# Editing a nanobody against the exodeoxyribonuclease 7 small subunit

The target is the exodeoxyribonuclease 7 small subunit from *Desulfonauticus*.

Target sequence: MGGRKKVSFDQNLKDLENIVEKLNQEDLPLEEGVQLFKQGMEILEKCKEQLNKAKDEVKIYLENTKNNNKDEN

Starting nanobody, numbered sequentially along the chain: EVQLVESGGGLVQTGDSLRLSCAASGSISDFFSVAWFRQAPGKQRELVARVLAGVITDYADFAKVRFTISRDTAKQTVYLQMSSLRPEDTAVYYCAVGDSLDEYWGQGTQVTVSS

A model of the two together, with the target as the first chain:
Amino acid sequence: MGGRKKVSFDQNLKDLENIVEKLNQEDLPLEEGVQLFKQGMEILEKCKEQLNKAKDEVKIYLENTKNNNKDEN
Amino acid sequence: EVQLVESGGGLVQTGDSLRLSCAASGSISDFFSVAWFRQAPGKQRELVARVLAGVITDYADFAKVRFTISRDTAKQTVYLQMSSLRPEDTAVYYCAVGDSLDEYWGQGTQVTVSS
């Protein structure tokens, strides 16, 4: 029975860190370095999206808490 | 959507070698990561080996010397070459692929290593 799950922010951040570490190695062939950089940019954009979603959830929570505590007349 | 089918498992003796295969229904080149995980009875699934971006390889400590992950992009196939097998390697082995959004895995293939 196979499966599927969403990739977590923590996993994406770890993957990005590993990519950056690999990009800093002196023996990396240029073509591999270009491909690795492109993949790192894609993961970075996903990390930014995941952070923005988390910030929006906090913002919505705080707004709902303010509305419940304050009359919005 | 990708479908993965693991194969190559079986009953082997301590010290034997075994190569697991994982056939993908789509292009595995589209994924950032390719991995093998295993799960023994009563235990949590654990990483065996993972390749990120085709060039960064991570092995669990138990696998670093004895196991090799590889892939054949022309055949859309992922491999796990296992050598010097031990009874504690007995588990269901799962192939997994993923990108920054999703991770997918197959039904697994049973490896049983007898004394």
């Amino acid at each position: 029975m196979g499966g599927r799950k969403k990739v977590s922010f923590d996993q994406n951040l770890k993957d990005l860190e590993n990519i950056v570490e690999k990009l800093n190695q002196e023996d990396l062939p240029l073509e591999e370095g270009v491909q690795l950089f492109k993949q790192g940019m894609e993961i970075l954009e996903k990390c930014k999206e995941q952070l923005n979603k988390a910030k929006d959830e906090v913002k919505i929570y705080l707004e709902n808490t303010k509305n419940n505590n304050k009359d919005e007349n | 959507e990708v479908q993965l089918v693991e194969s190559g498992g079986g009953l082997v003796q301590t010290g034997d070698s075994l190569r697991l295969s994982c056939a993908a229904s789509g292009s595995i080149s589209d994924f950032f990561s390719v991995a093998w995980f295993r799960q023994a009875p009563g235990k949590q699934r654990e990483l065996v080996a993972r390749v990120l971006a085709g060039v960064i390889t991570d092995y669990a400590d138990f696998a670093k010397v004895r196991f090799t992950i590889s892939r054949d992009t022309a055949k859309q196939t992922v491999y796990l070459q296992m050598s010097s097998l031990r009874p504690e390697d007995t588990a269901v082995y799962y192939c997994a692929v993923g990108d920054s959004l999703d991770e997918y895995w197959g039904q697994g293939t049973q490896v049983t290593v007898s004394s």

Every structure and binding outcome here is computed rather than measured.

## Leucine 52 to valine

The binder's Leu52, in the CDR2 loop, rests against the target's Asp15 and Ile19. Would a valine here make predicted binding weaker or stronger?

Weaker, the prediction says, so leucine stays. The variant has no reliable modelled placement on the target. Valine is shorter and branches next to the backbone, so it may fail to reach the surface that leucine covers.

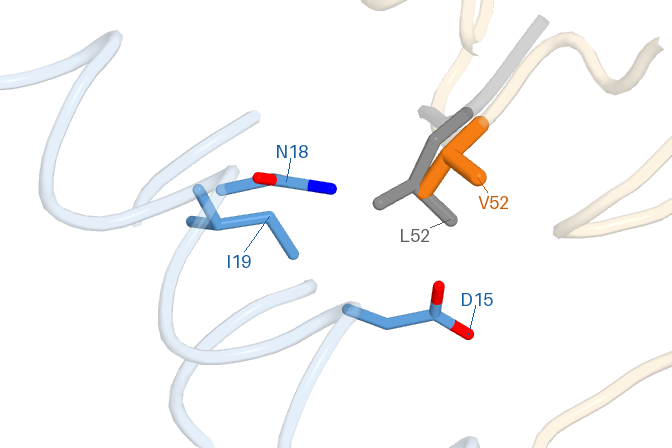
Leucine 52 to valine, with the old side chain in gray, the new one in orange and the target's Asp15, Asn18 and Ile19 in blue. The close-ups each come from a single predicted structure, whose polar contacts are dashed; the text counts only contacts that most of the models share.

## Leucine 101 to serine

In CDR3, the binder's Leu101 forms a backbone-to-backbone hydrogen bond with the target's Val7 and leans on its Lys46. Does changing it to serine enhance modelled binding?

Yes, predicted binding improves, and the edit is carried forward. Ser101 keeps the backbone bond and adds a hydrogen bond to Lys46. That bond need not be the cause, since the gain could come simply from removing an ill-fitting leucine.

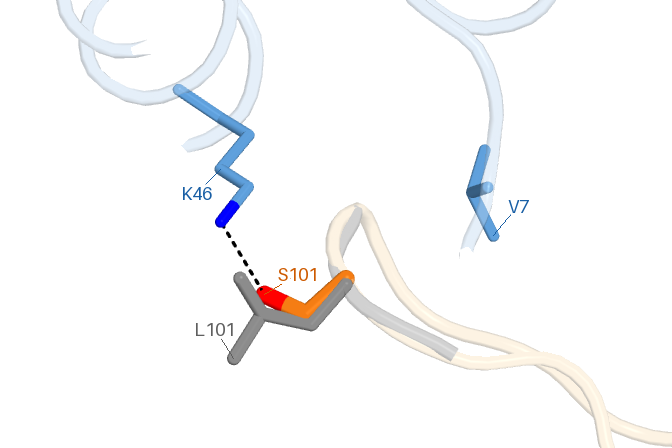
Leucine 101 to serine, beside the target's Val7 and Lys46.

## Phenylalanine 32 to leucine

The binder's Phe32, in CDR1, lies against Gln39 and Ile43 on a target helix. If leucine replaced it, would the complex be more or less stable?

More stable, as modelled, making this the best design so far. Leu32 touches the same two residues, so the contacts don't explain the gain. Perhaps a smaller hydrophobic side chain fits the helix more comfortably than a rigid ring.

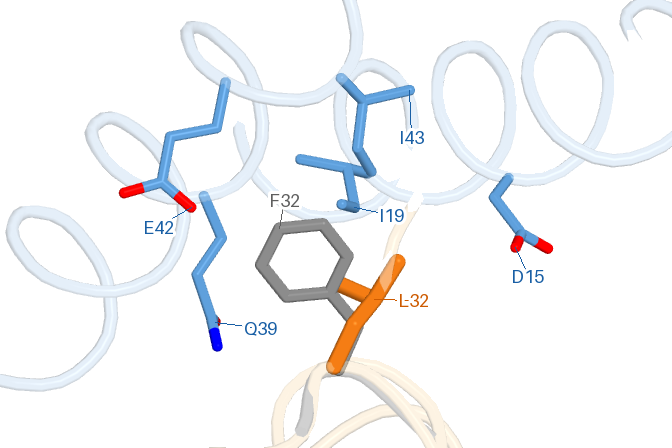
Phenylalanine 32 to leucine, with the target's Asp15, Ile19, Gln39, Glu42 and Ile43.

## Aspartate 102 to tyrosine

Asp102 in the binder's CDR3 makes a salt bridge with the target's Arg4. With tyrosine here, would predicted binding be weaker than in the best design so far, or stronger?

Far weaker, the prediction suggests, and aspartate is kept. No dependable structure of the complex emerges. The target's Arg4, Lys5 and Lys6 form a positive stretch, which probably suits a small acid much better than a bulky, neutral ring.

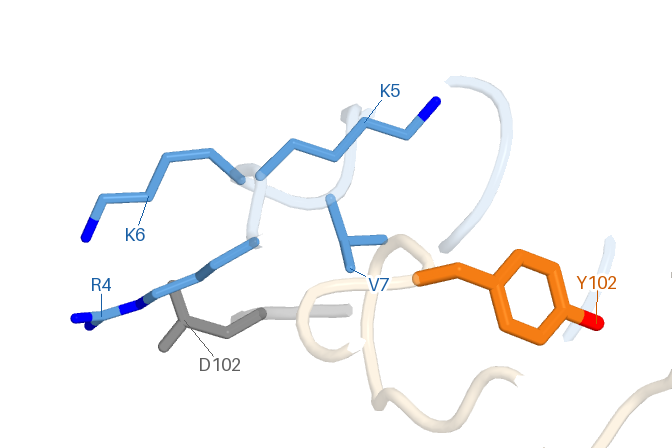
Aspartate 102 to tyrosine, overlaid on the earlier design's pose, with the target's Arg4, Lys5, Lys6 and Val7.

## Arginine 50 to histidine

The binder's Arg50, in CDR2, forms a salt bridge with the target's Asp15. Does histidine in its place improve computed binding?

No, it reduces predicted binding, so arginine stays. His50 makes no consistent contact with the target. The binder's Ala53 and Ile56 gain contacts with the target's Gln39 and Leu36, respectively, but these apparently cannot make up for the lost charge pair.

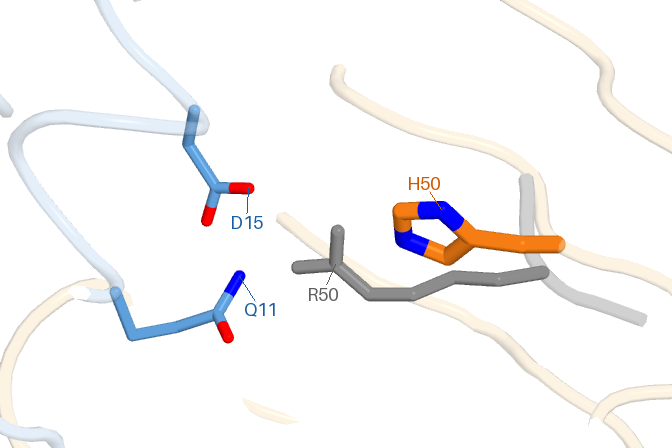
Arginine 50 to histidine, near the target's Gln11 and Asp15.

## Glutamate 103 to glutamine

Glu103 in the binder's CDR3 lies against the target's Lys5, and their backbones share a hydrogen bond. With glutamine here, would the complex be more or less stable?

About equally stable in the prediction, and the edit is set aside. Gln103 loses the packing but keeps the backbone bond, suggesting that the backbone matters more here than the charge.

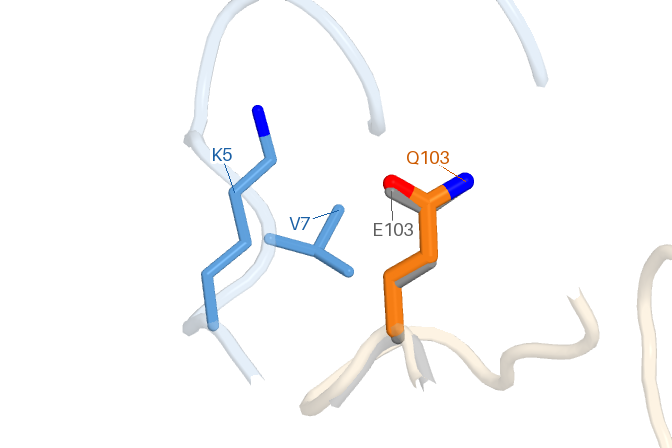
Glutamate 103 to glutamine, beside the target's Lys5 and Val7.

## Aspartate 58 to glutamine

The binder's Asp58, in CDR2, has no lasting contact with the target. Would glutamine make modelled binding weaker or stronger?

Probably neither: the two are predicted to be roughly equal, and aspartate remains. The longer Gln58 just grazes the target's Asn18, seemingly too lightly to matter.

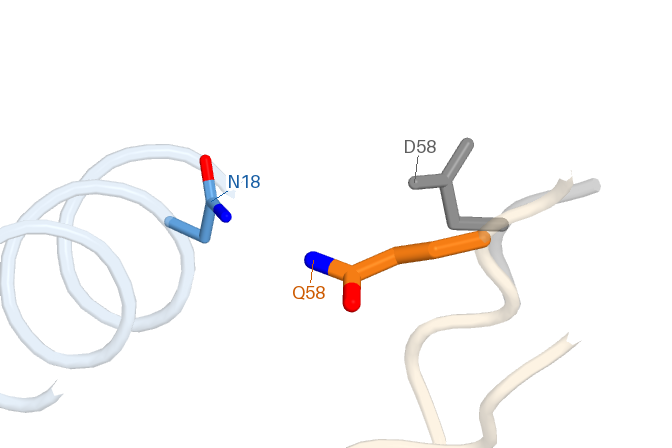
Aspartate 58 to glutamine, near the target's Asn18.

## Serine 101 to tyrosine

The binder's Ser101 hydrogen-bonds to the target's Lys46 and to the backbone of its Val7. Is a tyrosine here expected to enhance binding?

No, computed binding is essentially unaltered, so serine stays. Tyr101 holds the backbone bond and rests against Lys46 without hydrogen-bonding to it. Either way of meeting that lysine appears acceptable.

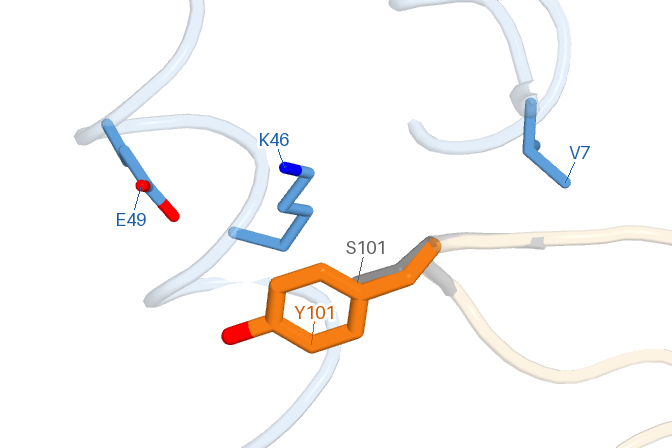
Serine 101 to tyrosine, with the target's Val7, Lys46 and Glu49.

## Serine 100 to methionine

Ser100 in the binder's CDR3 makes a backbone hydrogen bond to the target's Asn12 and touches its Ile43 and Lys46. If methionine went in, would the complex gain or lose stability?

Predicted stability is about the same, and the edit is not kept. Met100 preserves those contacts and also reaches the target's Glu42. The extra packing may be offset by the cost of holding a flexible side chain still.

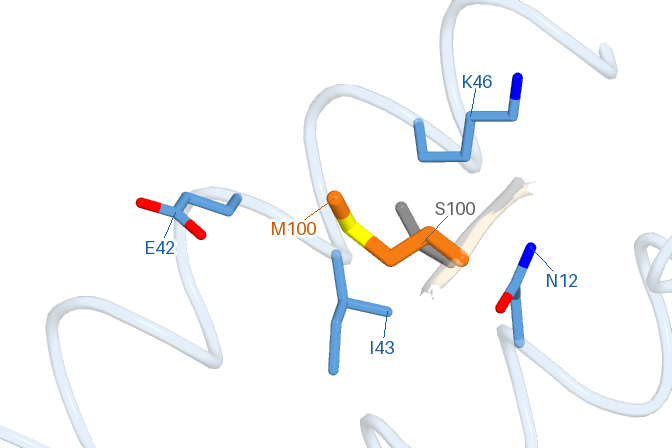
Serine 100 to methionine, among the target's Asn12, Glu42, Ile43 and Lys46.

## Arginine 50 to tyrosine

This step puts tyrosine in place of the binder's Arg50, the salt-bridge partner of the target's Asp15. Would computed binding be weaker or stronger?

Far weaker, by prediction, so Arg50 is retained. The variant cannot be placed on the target with any confidence. Neither tyrosine nor histidine offers arginine's long reach with a dependable positive charge, which is probably what Asp15 calls for.

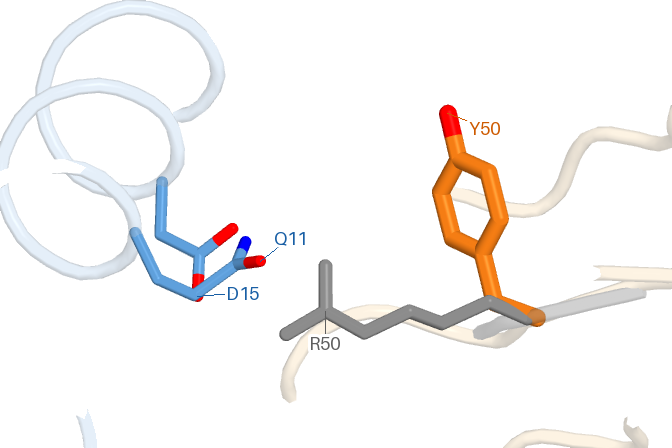
Arginine 50 to tyrosine, overlaid on the earlier design's pose, with the target's Gln11 and Asp15.

## Leucine 52 to isoleucine

The binder's Leu52 spans the target's Asp15 and Ile19. Does its isomer, isoleucine, enhance predicted binding?

No, modelled binding falls, and leucine stays. Ile52 still touches Asp15 but loses Ile19, while the binder's Arg50 picks up the target's Gln11. Like valine, isoleucine branches right beside the backbone, a shape that seems poorly suited to reaching Ile19.

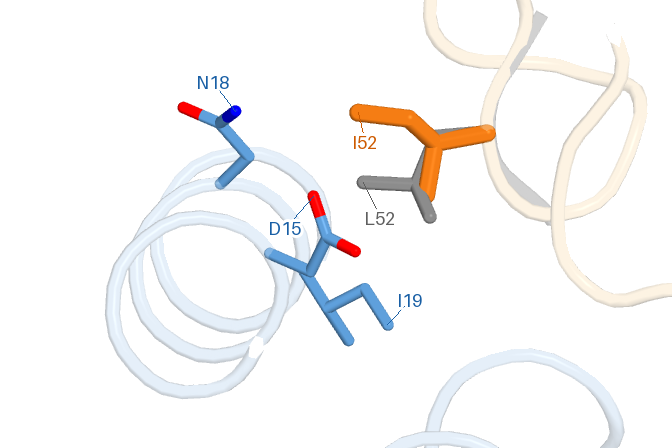
Leucine 52 to isoleucine, with the target's Asp15, Asn18 and Ile19.

## Serine 101 to glycine

Glycine would remove the side chain of the binder's Ser101, a residue that bonds to the target's Val7 and Lys46. Would the complex be more or less stable?

About equally stable, as computed, so serine remains. Gly101 keeps only the backbone bond to Val7. With serine, tyrosine and glycine all faring alike, the Lys46 hydrogen bond looks dispensable, and the earlier gain more plausibly comes from losing leucine.

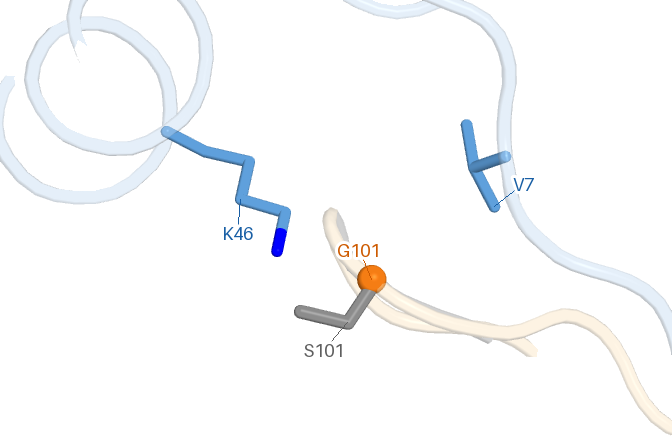
Serine 101 to glycine, beside the target's Val7 and Lys46.

## Leucine 52 to methionine

This step swaps the binder's Leu52, which sits on the target's Asp15 and Ile19, for methionine. Would the variant's predicted binding be weaker or stronger?

Probably neither, as the predictions are roughly level, and leucine is kept. Met52 maintains both contacts, and the binder's Val55 gains one with the target's Lys22. A flexible, unbranched chain can apparently cover the same patch as leucine.

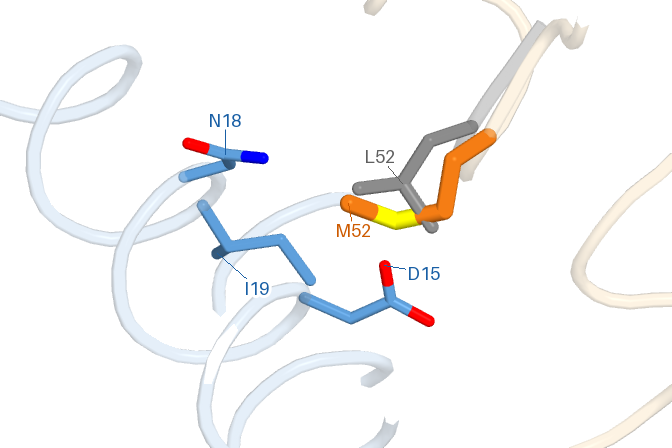
Leucine 52 to methionine, with the target's Asp15, Asn18 and Ile19.

## Alanine 53 to threonine

Ala53 in the binder's CDR2 only brushes the target's Ile19, Leu36 and Gln39. Does threonine strengthen modelled binding?

No, expected binding is much the same, and alanine stays. Thr53 sits more firmly against all three residues. There seems to be room for a slightly larger side chain, but little reward for filling it.

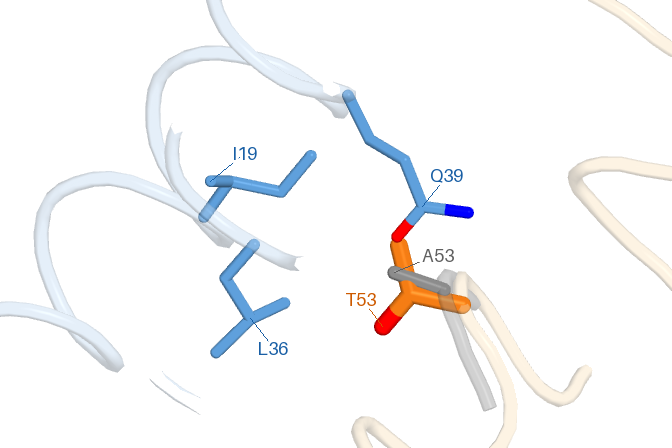
Alanine 53 to threonine, among the target's Ile19, Leu36 and Gln39.

## Alanine 53 to leucine

If leucine replaced the binder's Ala53, with its light touch on the target's Ile19, Leu36 and Gln39, would the complex be more or less stable?

Less stable, according to the prediction, so the edit is dropped. Leu53 presses on all three, but the binder's Val55 loses its contact with Leu36. Leucine may overfill a space that accommodates threonine, nudging the loop away.

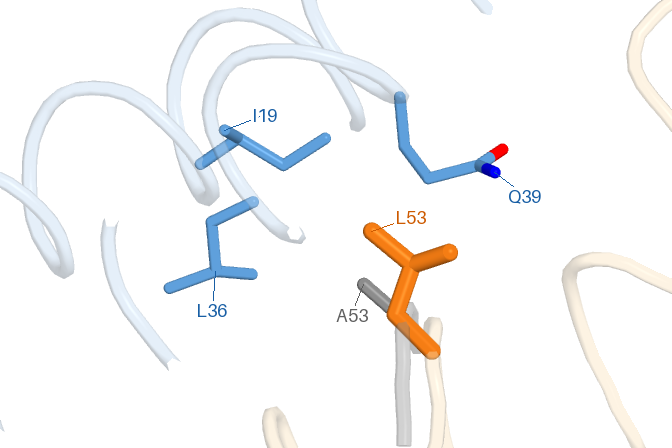
Alanine 53 to leucine, among the target's Ile19, Leu36 and Gln39.

## Leucine 52 to tyrosine

Here tyrosine replaces the binder's Leu52, which contacts the target's Asp15 and Ile19. Would predicted binding be weaker than in the best design so far, or stronger?

Weaker, most likely, and leucine stays. Tyr52 touches Asp15 and both rests on and hydrogen-bonds to the target's Asn18. It loses Ile19, which the binder's Ala53 now lies against. Direct hydrophobic contact between position 52 and Ile19 seems worth more than these additions.

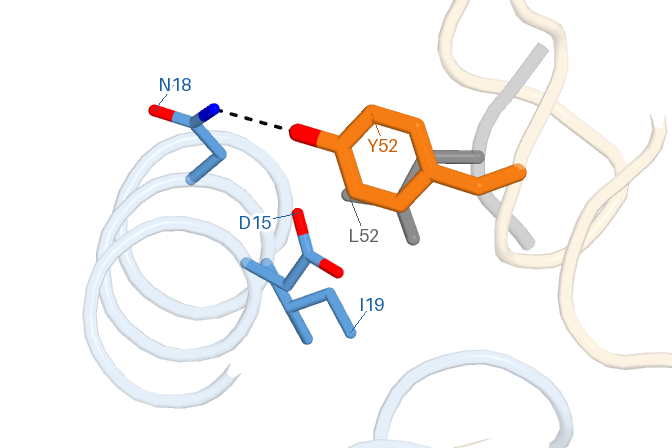
Leucine 52 to tyrosine, with the target's Asp15, Asn18 and Ile19.

## The resulting design

The best design overall carries two edits, leucine 101 to serine and phenylalanine 32 to leucine. It is predicted to bind far better than the starting nanobody, though confidence in its modelled interface is moderate.

Final sequence: EVQLVESGGGLVQTGDSLRLSCAASGSISDFLSVAWFRQAPGKQRELVARVLAGVITDYADFAKVRFTISRDTAKQTVYLQMSSLRPEDTAVYYCAVGDSSDEYWGQGTQVTVSS

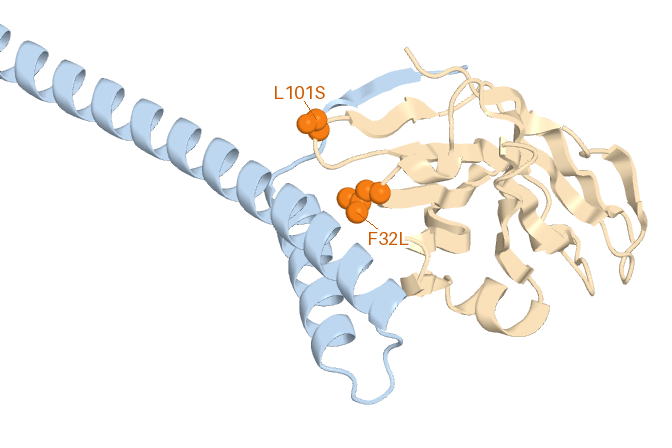
The final complex, with the target in pale blue, the binder in pale orange and the edited Leu32 and Ser101 side chains as orange spheres.

## What this target wants from a binder

The predictions favor two charge pairs: binder Arg50 with target Asp15, and binder Asp102 with target Arg4. Tyrosine at either binder position is very costly, and histidine at 50 also hurts.

Against the target's helices, they favor hydrophobic side chains of moderate size. Leucine beats phenylalanine at binder position 32. Position 52 does best with leucine or methionine, which reach the target's Ile19, while valine, isoleucine and tyrosine are best avoided. Position 53 accepts alanine or threonine but fares worse with leucine. The binder's Val55 and Ile56 add further packing, though neither is varied here.

Along the target's N-terminal strand, the binder's Ser101, Glu103 and Trp105 pair backbone to backbone with Val7, Lys5 and Gly3, respectively. The binder's Tyr104 and Trp105, both unedited, also lie against this strand. Position 101 takes serine, glycine or tyrosine in preference to leucine, and 103 does not appear to need its charge.

Added contacts at binder positions 53, 58 and 100 bring no predicted gain. The predictions favor keeping the salt bridges and backbone pairing while matching side-chain shape to the helices.